Shaping a nanobody against a Cupriavidus HEAT repeat protein

A cysteine sits among the helices of our binding site, with greasy side chains and a glutamate for neighbours. It belongs to the target, a HEAT repeat domain-containing protein from Cupriavidus. All structures and binding effects described here come from computation, not measurement.

The target sequence, possibly one domain of the protein: MTMKYQDIMEIPKSQVDLALGSNLPETVANACLSIAHFEKDWKWVLERLCGVANDVSQLSSLRNLAVTCIGHVVRTNPTANTDIMRHILEQFANDPKISGAASDALDDLKIFGGRIDADNG

The starting binder, a nanobody of 123 residues: QVQLQESGGGLVQAGGSLRLSCAASGRTASNLNIGWFRQAPGKEREFVTAIGWLFGDTNYADSVKGRFTISRDNAKNTAYLQMNSLKPEDTAVYYCAGAYVTVELGVETAKYWGQGTQVTVSS

Here is the predicted structure of the unmutated complex.
Amino acid sequence: MTMKYQDIMEIPKSQVDLALGSNLPETVANACLSIAHFEKDWKWVLERLCGVANDVSQLSSLRNLAVTCIGHVVRTNPTANTDIMRHILEQFANDPKISGAASDALDDLKIFGGRIDADNG
Amino acid sequence: QVQLQESGGGLVQAGGSLRLSCAASGRTASNLNIGWFRQAPGKEREFVTAIGWLFGDTNYADSVKGRFTISRDNAKNTAYLQMNSLKPEDTAVYYCAGAYVTVELGVETAKYWGQGTQVTVSS
Repeated sequence: MTMKYQDIMEIPKSQVDLALGSNLPETVANACLSIAHFEKDWKWVLERLCGVANDVSQLSSLRNLAVTCIGHVVRTNPTANTDIMRHILEQFANDPKISGAASDALDDLKIFGGRIDADNG
Repeated sequence: QVQLQESGGGLVQAGGSLRLSCAASGRTASNLNIGWFRQAPGKEREFVTAIGWLFGDTNYADSVKGRFTISRDNAKNTAYLQMNSLKPEDTAVYYCAGAYVTVELGVETAKYWGQGTQVTVSS
């Protein structure tokens, strides 16, 4: 239980973009986890995680981690459940290398990001 | 692989305007953050502006705020830089840059660069 926060090394926001561009997979992975768990600007976070997932030159394990992190961000930030995010995750679900993580993230949109318009009209 | 192609550079009098275009082509070209950098003779390449692909957020260098506007047309995979109220110090080669994560740090983070287009502002 204590491993969850204690195993993720938070990095300063100013270092994130260089870390995400590192050729060391562990550095990229930690940056994804750090911003998903500790940064509050979900828009800024999702731009970066989607960038990692979109980079087809990146290791599939890191792309999958980025998509899993997207699911976490949506689960913890319901306002991030937008049509844009749903469409992007549907595109990721069409890529067999990341489709499992994308399907899980889409389920998170359904459960946690489901701001459904009220039946007031 | 993504390719970036700039256009729209040229000679203009101070106070005038130019519009630069950056057409992106290739697989996942629609999913790039696009930015502009410039390099004046004897100076380092410097950030001018960027626009995000996901949410369309923009960022501008202080020296161009209020005069330059970046936009994009996702249907054409093209970013535009509208440059108004041009000054002689805006004279430079302007480069389009692209990245999946961020373009703003230049050579450390940009994945793709265009060839550059010359903008010359005469007094």

Numbering runs sequentially along each chain, without an antibody scheme. At the start, the binder's CDR2 loop lays Trp53, Leu54 and Phe55 over the region around target Cys50. CDR1 reaches target Asn54, and CDR3 stretches from target Asp17 to Asp55. Each trial mutates the best binder so far, called the incumbent.

Trial 1 makes the Leu54Phe/Val101Ile/Leu105Ile variant, which is predicted to bind worse and is dropped. Phe54 keeps most of the leucine's contacts but loses target Ile84. Ile101 trades target Arg48 and Gly51 for Asp17 and Val52, and Ile105 lets go of target Leu18. Binder Thr102 gains a hydrogen bond to target Arg48, apparently too little to compensate. Even conservative hydrophobic swaps can rearrange packing.

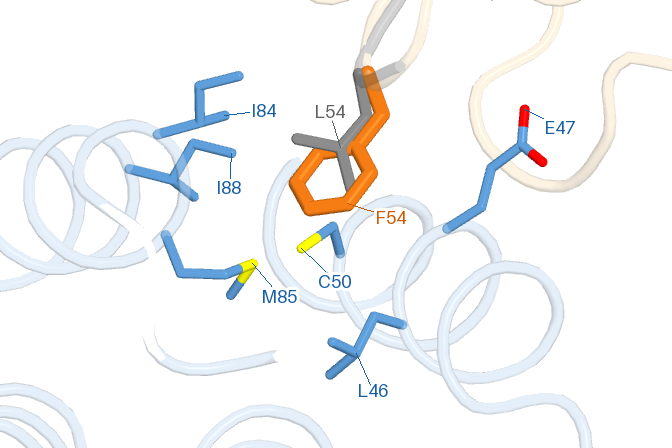
Leu54Phe beside target Cys50, Ile84 and Ile88, with the old side chain gray, the new one orange and target residues blue. Throughout, dashed lines are the polar contacts of just the one model drawn; the text counts only contacts that most of the models share.

When trial 2 introduces Asp57Thr, predicted binding improves, and the variant becomes the incumbent. The CDR2 aspartate holds a negative charge close to target Glu47, whereas threonine is neutral and hydrogen-bonds to that glutamate. Binder Leu105 also picks up contact with target Asp17. The mutation stands alone and so earns the credit, most likely for relieving charge repulsion.

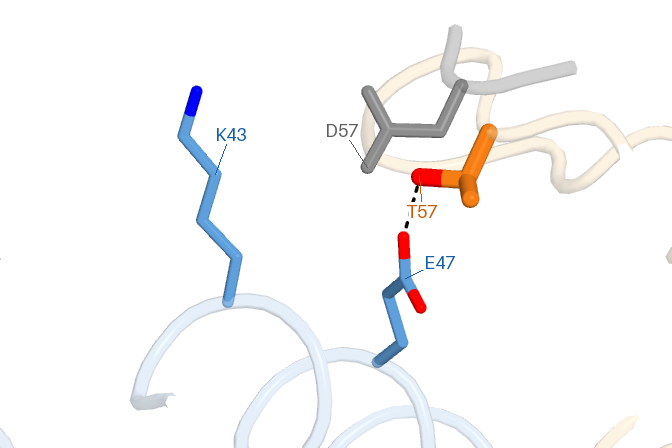
Asp57Thr with target Lys43 and Glu47.

Trial 3 is Leu54Phe/Tyr100Phe; relative to the incumbent, modelled binding deteriorates sharply. Phe54 loses target Glu47. In CDR3, Tyr100 rests against target Gly51, Asn54 and Asp55, but phenylalanine retains only Asp55. The hydroxyl may help seat the ring, although the loss cannot be divided between the two mutations.

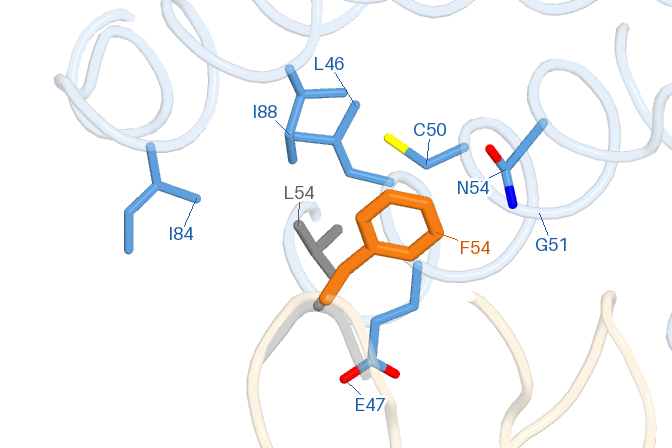
Leu54Phe among target Glu47, Cys50, Asn54 and Ile88.

In trial 4, the sequence containing Val101Pro is expected to bind far more loosely. Proline keeps the valine's contact with target Gly51 but loses Leu20, the nanobody shifts on the target, and binder Tyr100 parts from target Asn54. Proline restricts the backbone and lacks an amide hydrogen, so it plausibly distorts this stretch of CDR3.

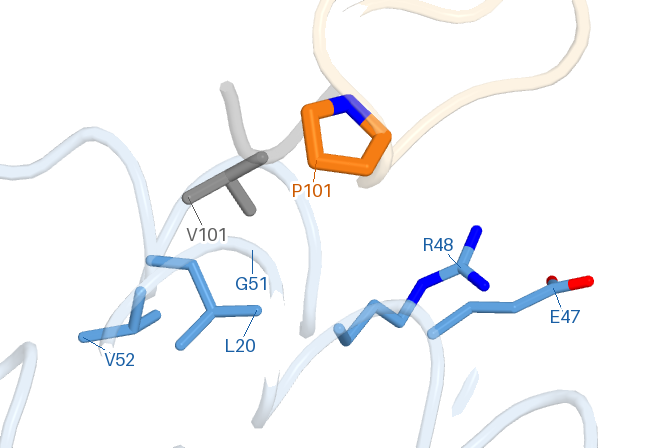
Val101Pro with target Leu20, Gly51 and Val52.

The Leu54Ala/Thr57Phe variant of trial 5 is discarded, with much worse predicted binding. Where leucine fits against target Glu47, Cys50 and Ile88, alanine merely grazes the surface. Phe57 has no hydroxyl to offer target Glu47 and only brushes it. An underfilled hydrophobic patch and a greasy ring beside a carboxylate could both contribute.

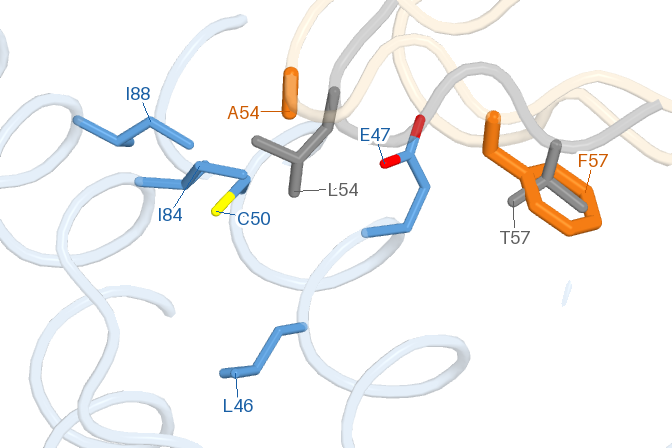
Leu54Ala and Thr57Phe near target Glu47, Cys50, Ile84 and Ile88.

When Thr57Arg/Tyr100Asn enters the incumbent in trial 6, computed binding declines steeply. An arginine near target Glu47 looks attractive on paper, but it arrives together with the removal of the binder's aromatic ring at position 100. The variant cannot be placed reliably on the target, so there are no new contacts to explain the result.

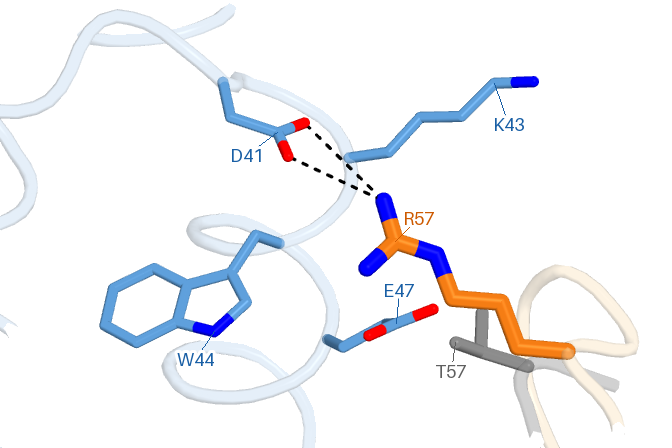
Thr57Arg with target Asp41, Lys43, Trp44 and Glu47.

Trial 7 is Leu105Phe; against the incumbent, predicted binding deteriorates. The CDR3 leucine leans on target Asp17, while phenylalanine finds no lasting partner. The larger, flatter side chain probably fits this spot poorly: extra hydrophobic surface is useful only if it meets the target.

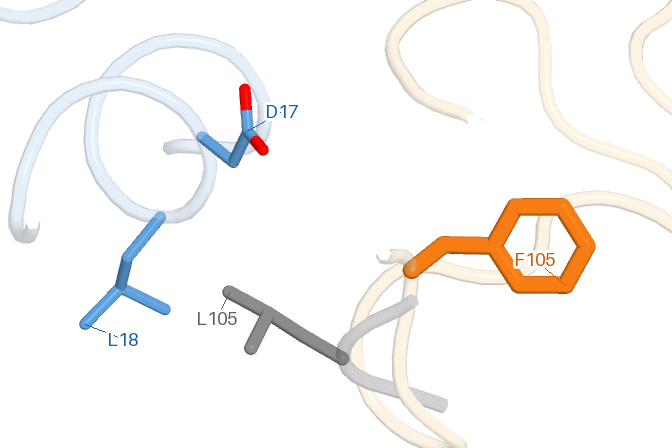
Leu105Phe beside target Asp17 and Leu18.

In trial 8, the sequence containing Trp53Tyr/Val101Thr/Val103Pro is predicted to bind more tightly and becomes the incumbent. Tyr53 stays against target Ile88 and now hydrogen-bonds to Asn54. Thr101 exchanges target Leu20 and Gly51 for Val52, and Pro103 settles on target Glu47, where the valine had no stable contact.

Unchanged residues respond too. Binder Thr102 gains hydrogen bonds to target Asp17 and Arg48, and binder Thr28 bonds to the backbone of target Asn54. CDR3 may be adopting a better-fitting shape, but the gain belongs to the three mutations together.

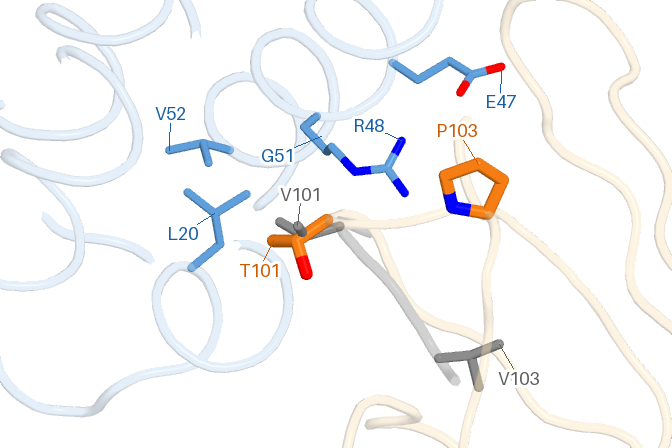
Val101Thr and Val103Pro with target Leu20, Glu47, Arg48 and Val52.

The Leu54Met variant of trial 9 brings no clear gain or loss in predicted binding, so leucine stays. Methionine covers the same patch and adds target Met85, while binder Thr57 loses its hydrogen bond to target Glu47. A flexible hydrophobic side chain of similar size seems an adequate substitute.

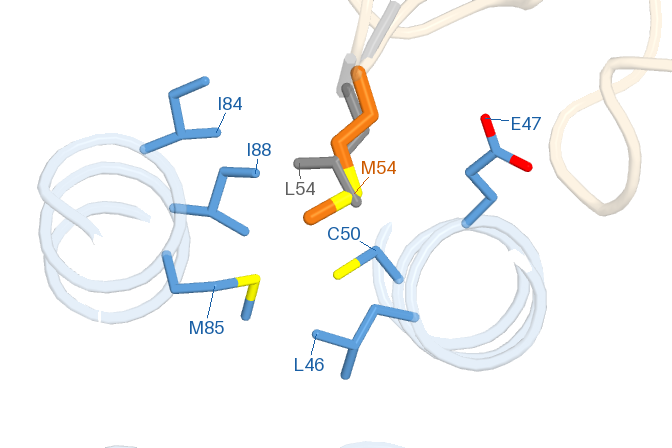
Leu54Met among target Leu46, Cys50, Ile84, Met85 and Ile88.

When trial 10 introduces Thr28Gly/Glu104Asp, modelled binding improves, and both mutations are carried forward. Gly28 gives up the hydrogen bond to the backbone of target Asn54, and the bond from binder Thr57 to target Glu47 also disappears. Asp104, like the longer glutamate, forms a salt bridge with target Arg48 while lying near the like-charged Asp17. These contacts do not explain the improvement.

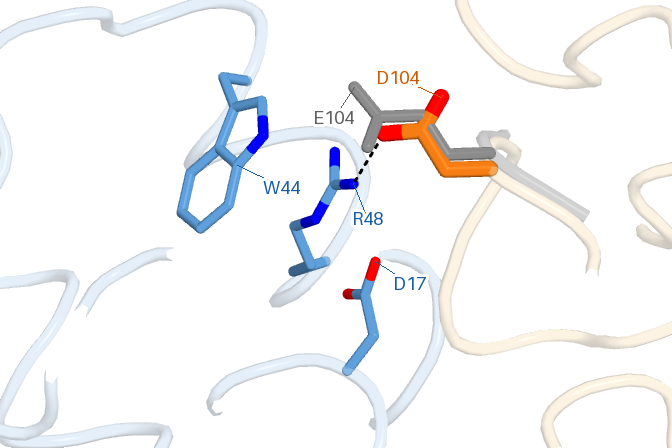
Glu104Asp with target Asp17, Trp44 and Arg48.

Trial 11 is Arg27Tyr/Asn31Arg/Thr109Leu; computed binding persists essentially unchanged, and the incumbent stays. In CDR1, Tyr27 still lies against target Val56, and Arg31 still hydrogen-bonds to target Asn54. Leu109 keeps target Asp17 and adds Leu18. Quite different side chains seem able to do the same jobs here, though opposing effects could be cancelling.

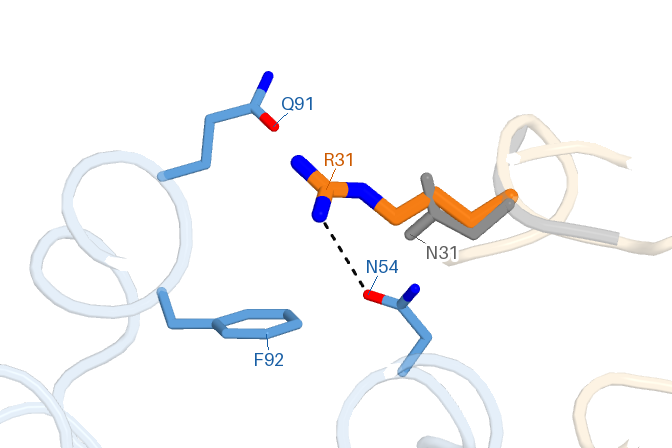
Asn31Arg beside target Asn54, Gln91 and Phe92.

In trial 12, the sequence containing Thr57Leu/Pro103Arg/Glu108Asp is expected to bind much more loosely. In the incumbent, Pro103 sits against target Glu47, while Thr57 and Glu108 only skim target Glu47 and Leu18, respectively. The variant yields no trustworthy arrangement of the complex, so the cause remains open. As in trial 6, offering an arginine near target Glu47 does not ensure a gain.

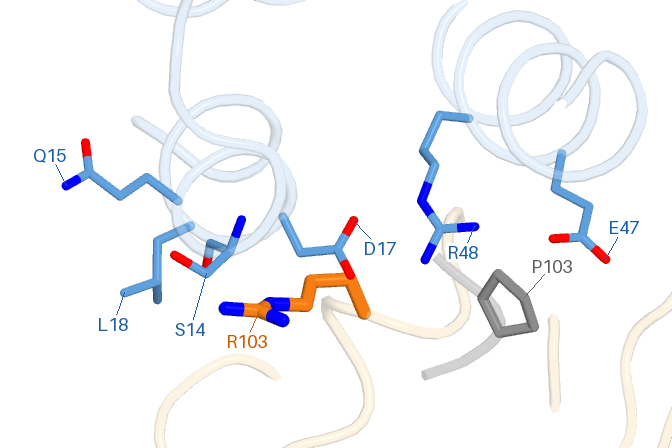
Pro103Arg, with the variant laid onto the earlier design's pose, near target Asp17, Leu18, Glu47 and Arg48.

The Pro103Tyr/Thr109Leu variant of trial 13 is predicted to bind worse and is set aside. Despite its size, Tyr103 makes only glancing contact with target Glu47, while Leu109 again adds target Leu18. Since Thr109Leu also appears in the neutral trial 11, suspicion falls on losing the proline, though neither trial isolates it.

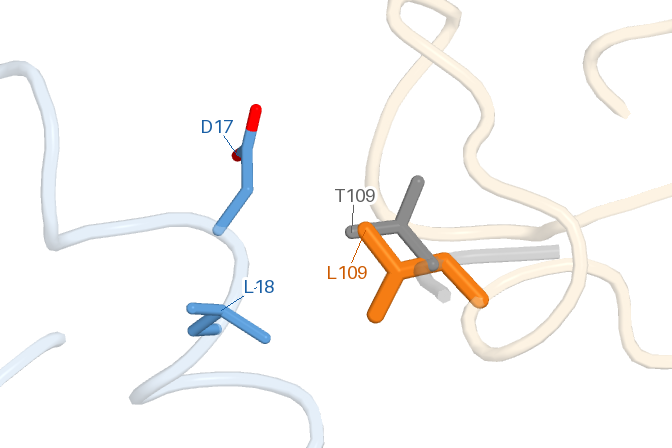
Thr109Leu with target Asp17 and Leu18.

When Leu54Ile/Asp104Ser is introduced in trial 14, predicted binding declines greatly. Isoleucine, which branches closer to the backbone than leucine, keeps target Cys50 and Ile88 but loses Leu46 and Glu47. Ser104 removes the like charge near target Asp17, yet reduces the salt bridge with target Arg48 to a hydrogen bond. Poorer packing, weaker attraction or both may be responsible.

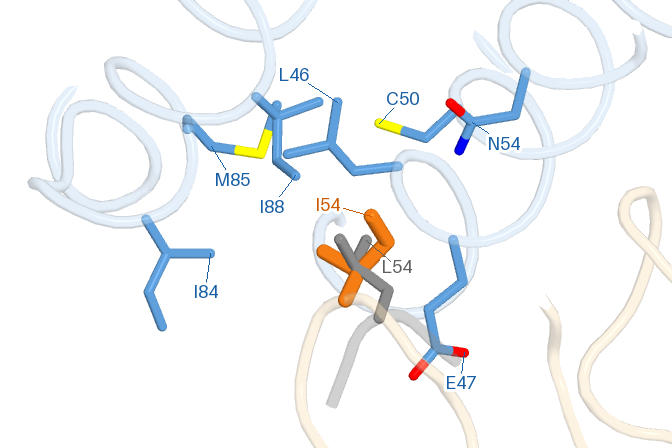
Leu54Ile among target Leu46, Glu47, Cys50 and Ile88.

Trial 15 is Pro103Val/Lys111Arg; relative to the incumbent, modelled binding deteriorates. Valine only brushes target Glu47 and Arg48, giving up the proline's closer fit. Arg111 replaces a disengaged lysine and gains a salt bridge to target Asp55 and a hydrogen bond to target Ser57. That the pair loses despite these additions again suggests that the proline matters.

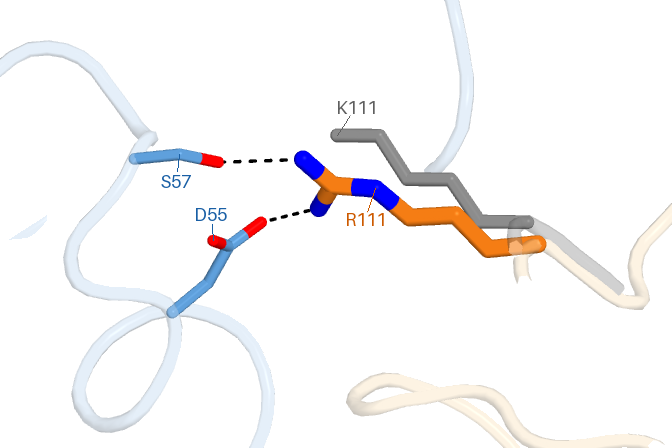
Lys111Arg beside target Asp55 and Ser57.

In trial 16, the sequence containing Phe55Ile/Thr101Ile/Thr102Arg is computed to bind far more loosely. Each mutation replaces an engaged residue: Phe55 covers target Lys43, Glu47 and Ile84, Thr101 meets target Leu20 and Val52, and Thr102 hydrogen-bonds to target Asp17 and Arg48. A long, positive side chain might conflict with target Arg48, but without a dependable model of the complex this is conjecture.

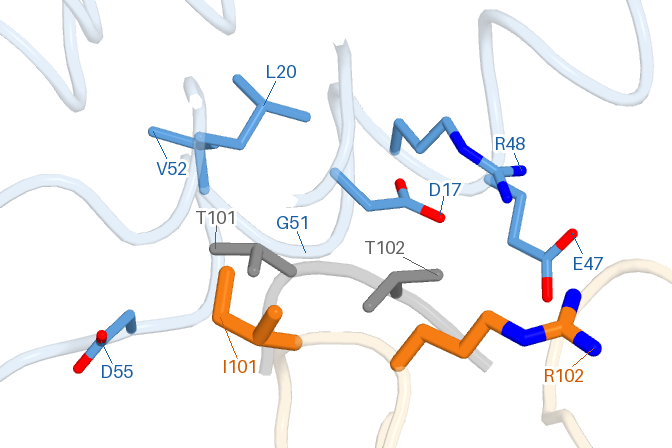
Thr101Ile and Thr102Arg with target Asp17, Leu20, Arg48 and Val52.

The Arg27His/Tyr100Leu/Thr102Val variant of trial 17 is dropped, with far worse predicted binding. His27 maintains contact with target Val56, but Leu100 loses target Gly51 and Asn54. Val102 has nearly the shape of threonine and still touches target Asp17, yet lacks the hydroxyl for bonding to Asp17 and Arg48. Binder Leu54 also slips from target Leu46 and Glu47, so the disturbance appears to reach CDR2.

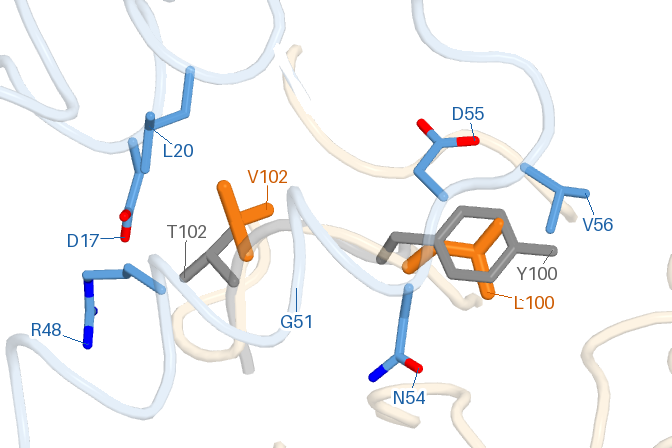
Tyr100Leu and Thr102Val near target Asp17, Arg48, Gly51, Asn54 and Asp55.

When trial 18 introduces Tyr100Ile/Thr102Val/Pro103Gly, expected binding declines severely. Ile100 holds none of the tyrosine's contacts, Val102 forfeits the threonine's hydrogen bonds, and Gly103 leaves target Glu47. The nanobody changes position, and its Arg27 loses target Val56. Removing a ring, a hydrogen-bonding group and a backbone restraint together probably unseats CDR3.

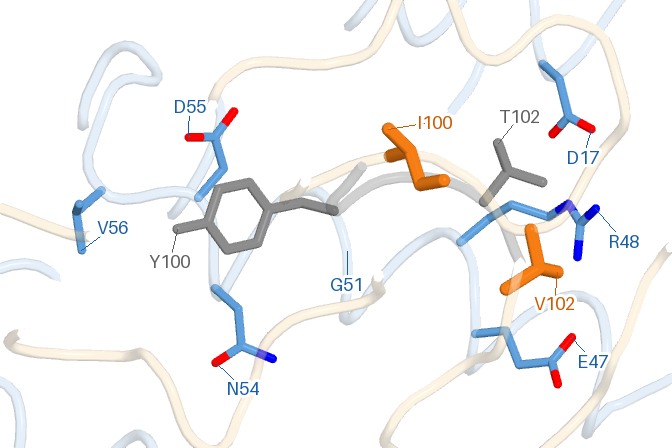
Tyr100Ile and Thr102Val with target Asp17, Glu47, Arg48, Asn54 and Asp55.

The best design overall is the incumbent from trial 10. It carries Thr28Gly/Trp53Tyr/Asp57Thr/Val101Thr/Val103Pro/Glu104Asp and is predicted to bind far better than the starting nanobody, with a confidently modelled interface.

Its sequence: QVQLQESGGGLVQAGGSLRLSCAASGRGASNLNIGWFRQAPGKEREFVTAIGYLFGTTNYADSVKGRFTISRDNAKNTAYLQMNSLKPEDTAVYYCAGAYTTPDLGVETAKYWGQGTQVTVSS

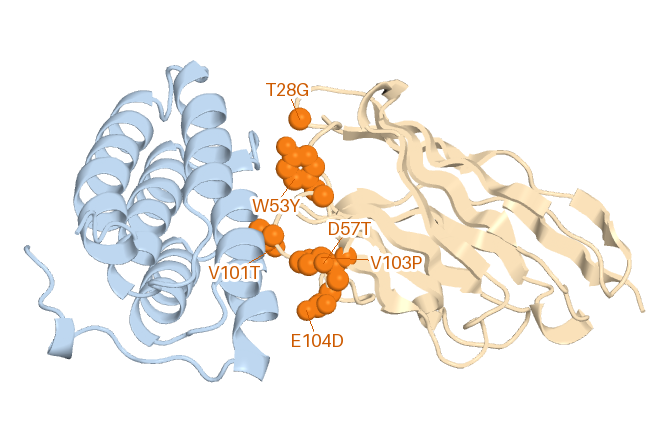
The whole final complex, with the target pale blue, the binder pale orange and side chains that differ from the start as orange spheres.

What does this target want from a binder? In CDR2, the predictions favor leucine or methionine at position 54, against target Leu46, Cys50 and Ile88, with Phe55 retained alongside. At binder position 57 they favor neutral threonine over aspartate. Its hydrogen bond to target Glu47 comes and goes without tracking the outcome, so avoiding the negative charge seems to matter more.

In CDR3, they favor Tyr100 across target Gly51, Asn54 and Asp55, then a small Thr101 against target Leu20 and Val52. The loop continues with the Thr102 hydroxyl bonding to target Asp17 and Arg48, Pro103 against target Glu47, and an acidic residue at 104 paired with target Arg48. Binder positions 27, 31 and 109 also touch the target but appear more tolerant.

The predictions argue directly against proline at binder position 101 and phenylalanine at 105. On evidence from combined mutations, they also discourage tiny, aromatic or beta-branched residues at 54, bulky ones at 57, and giving up Tyr100, Thr102, Pro103 or the charge at 104.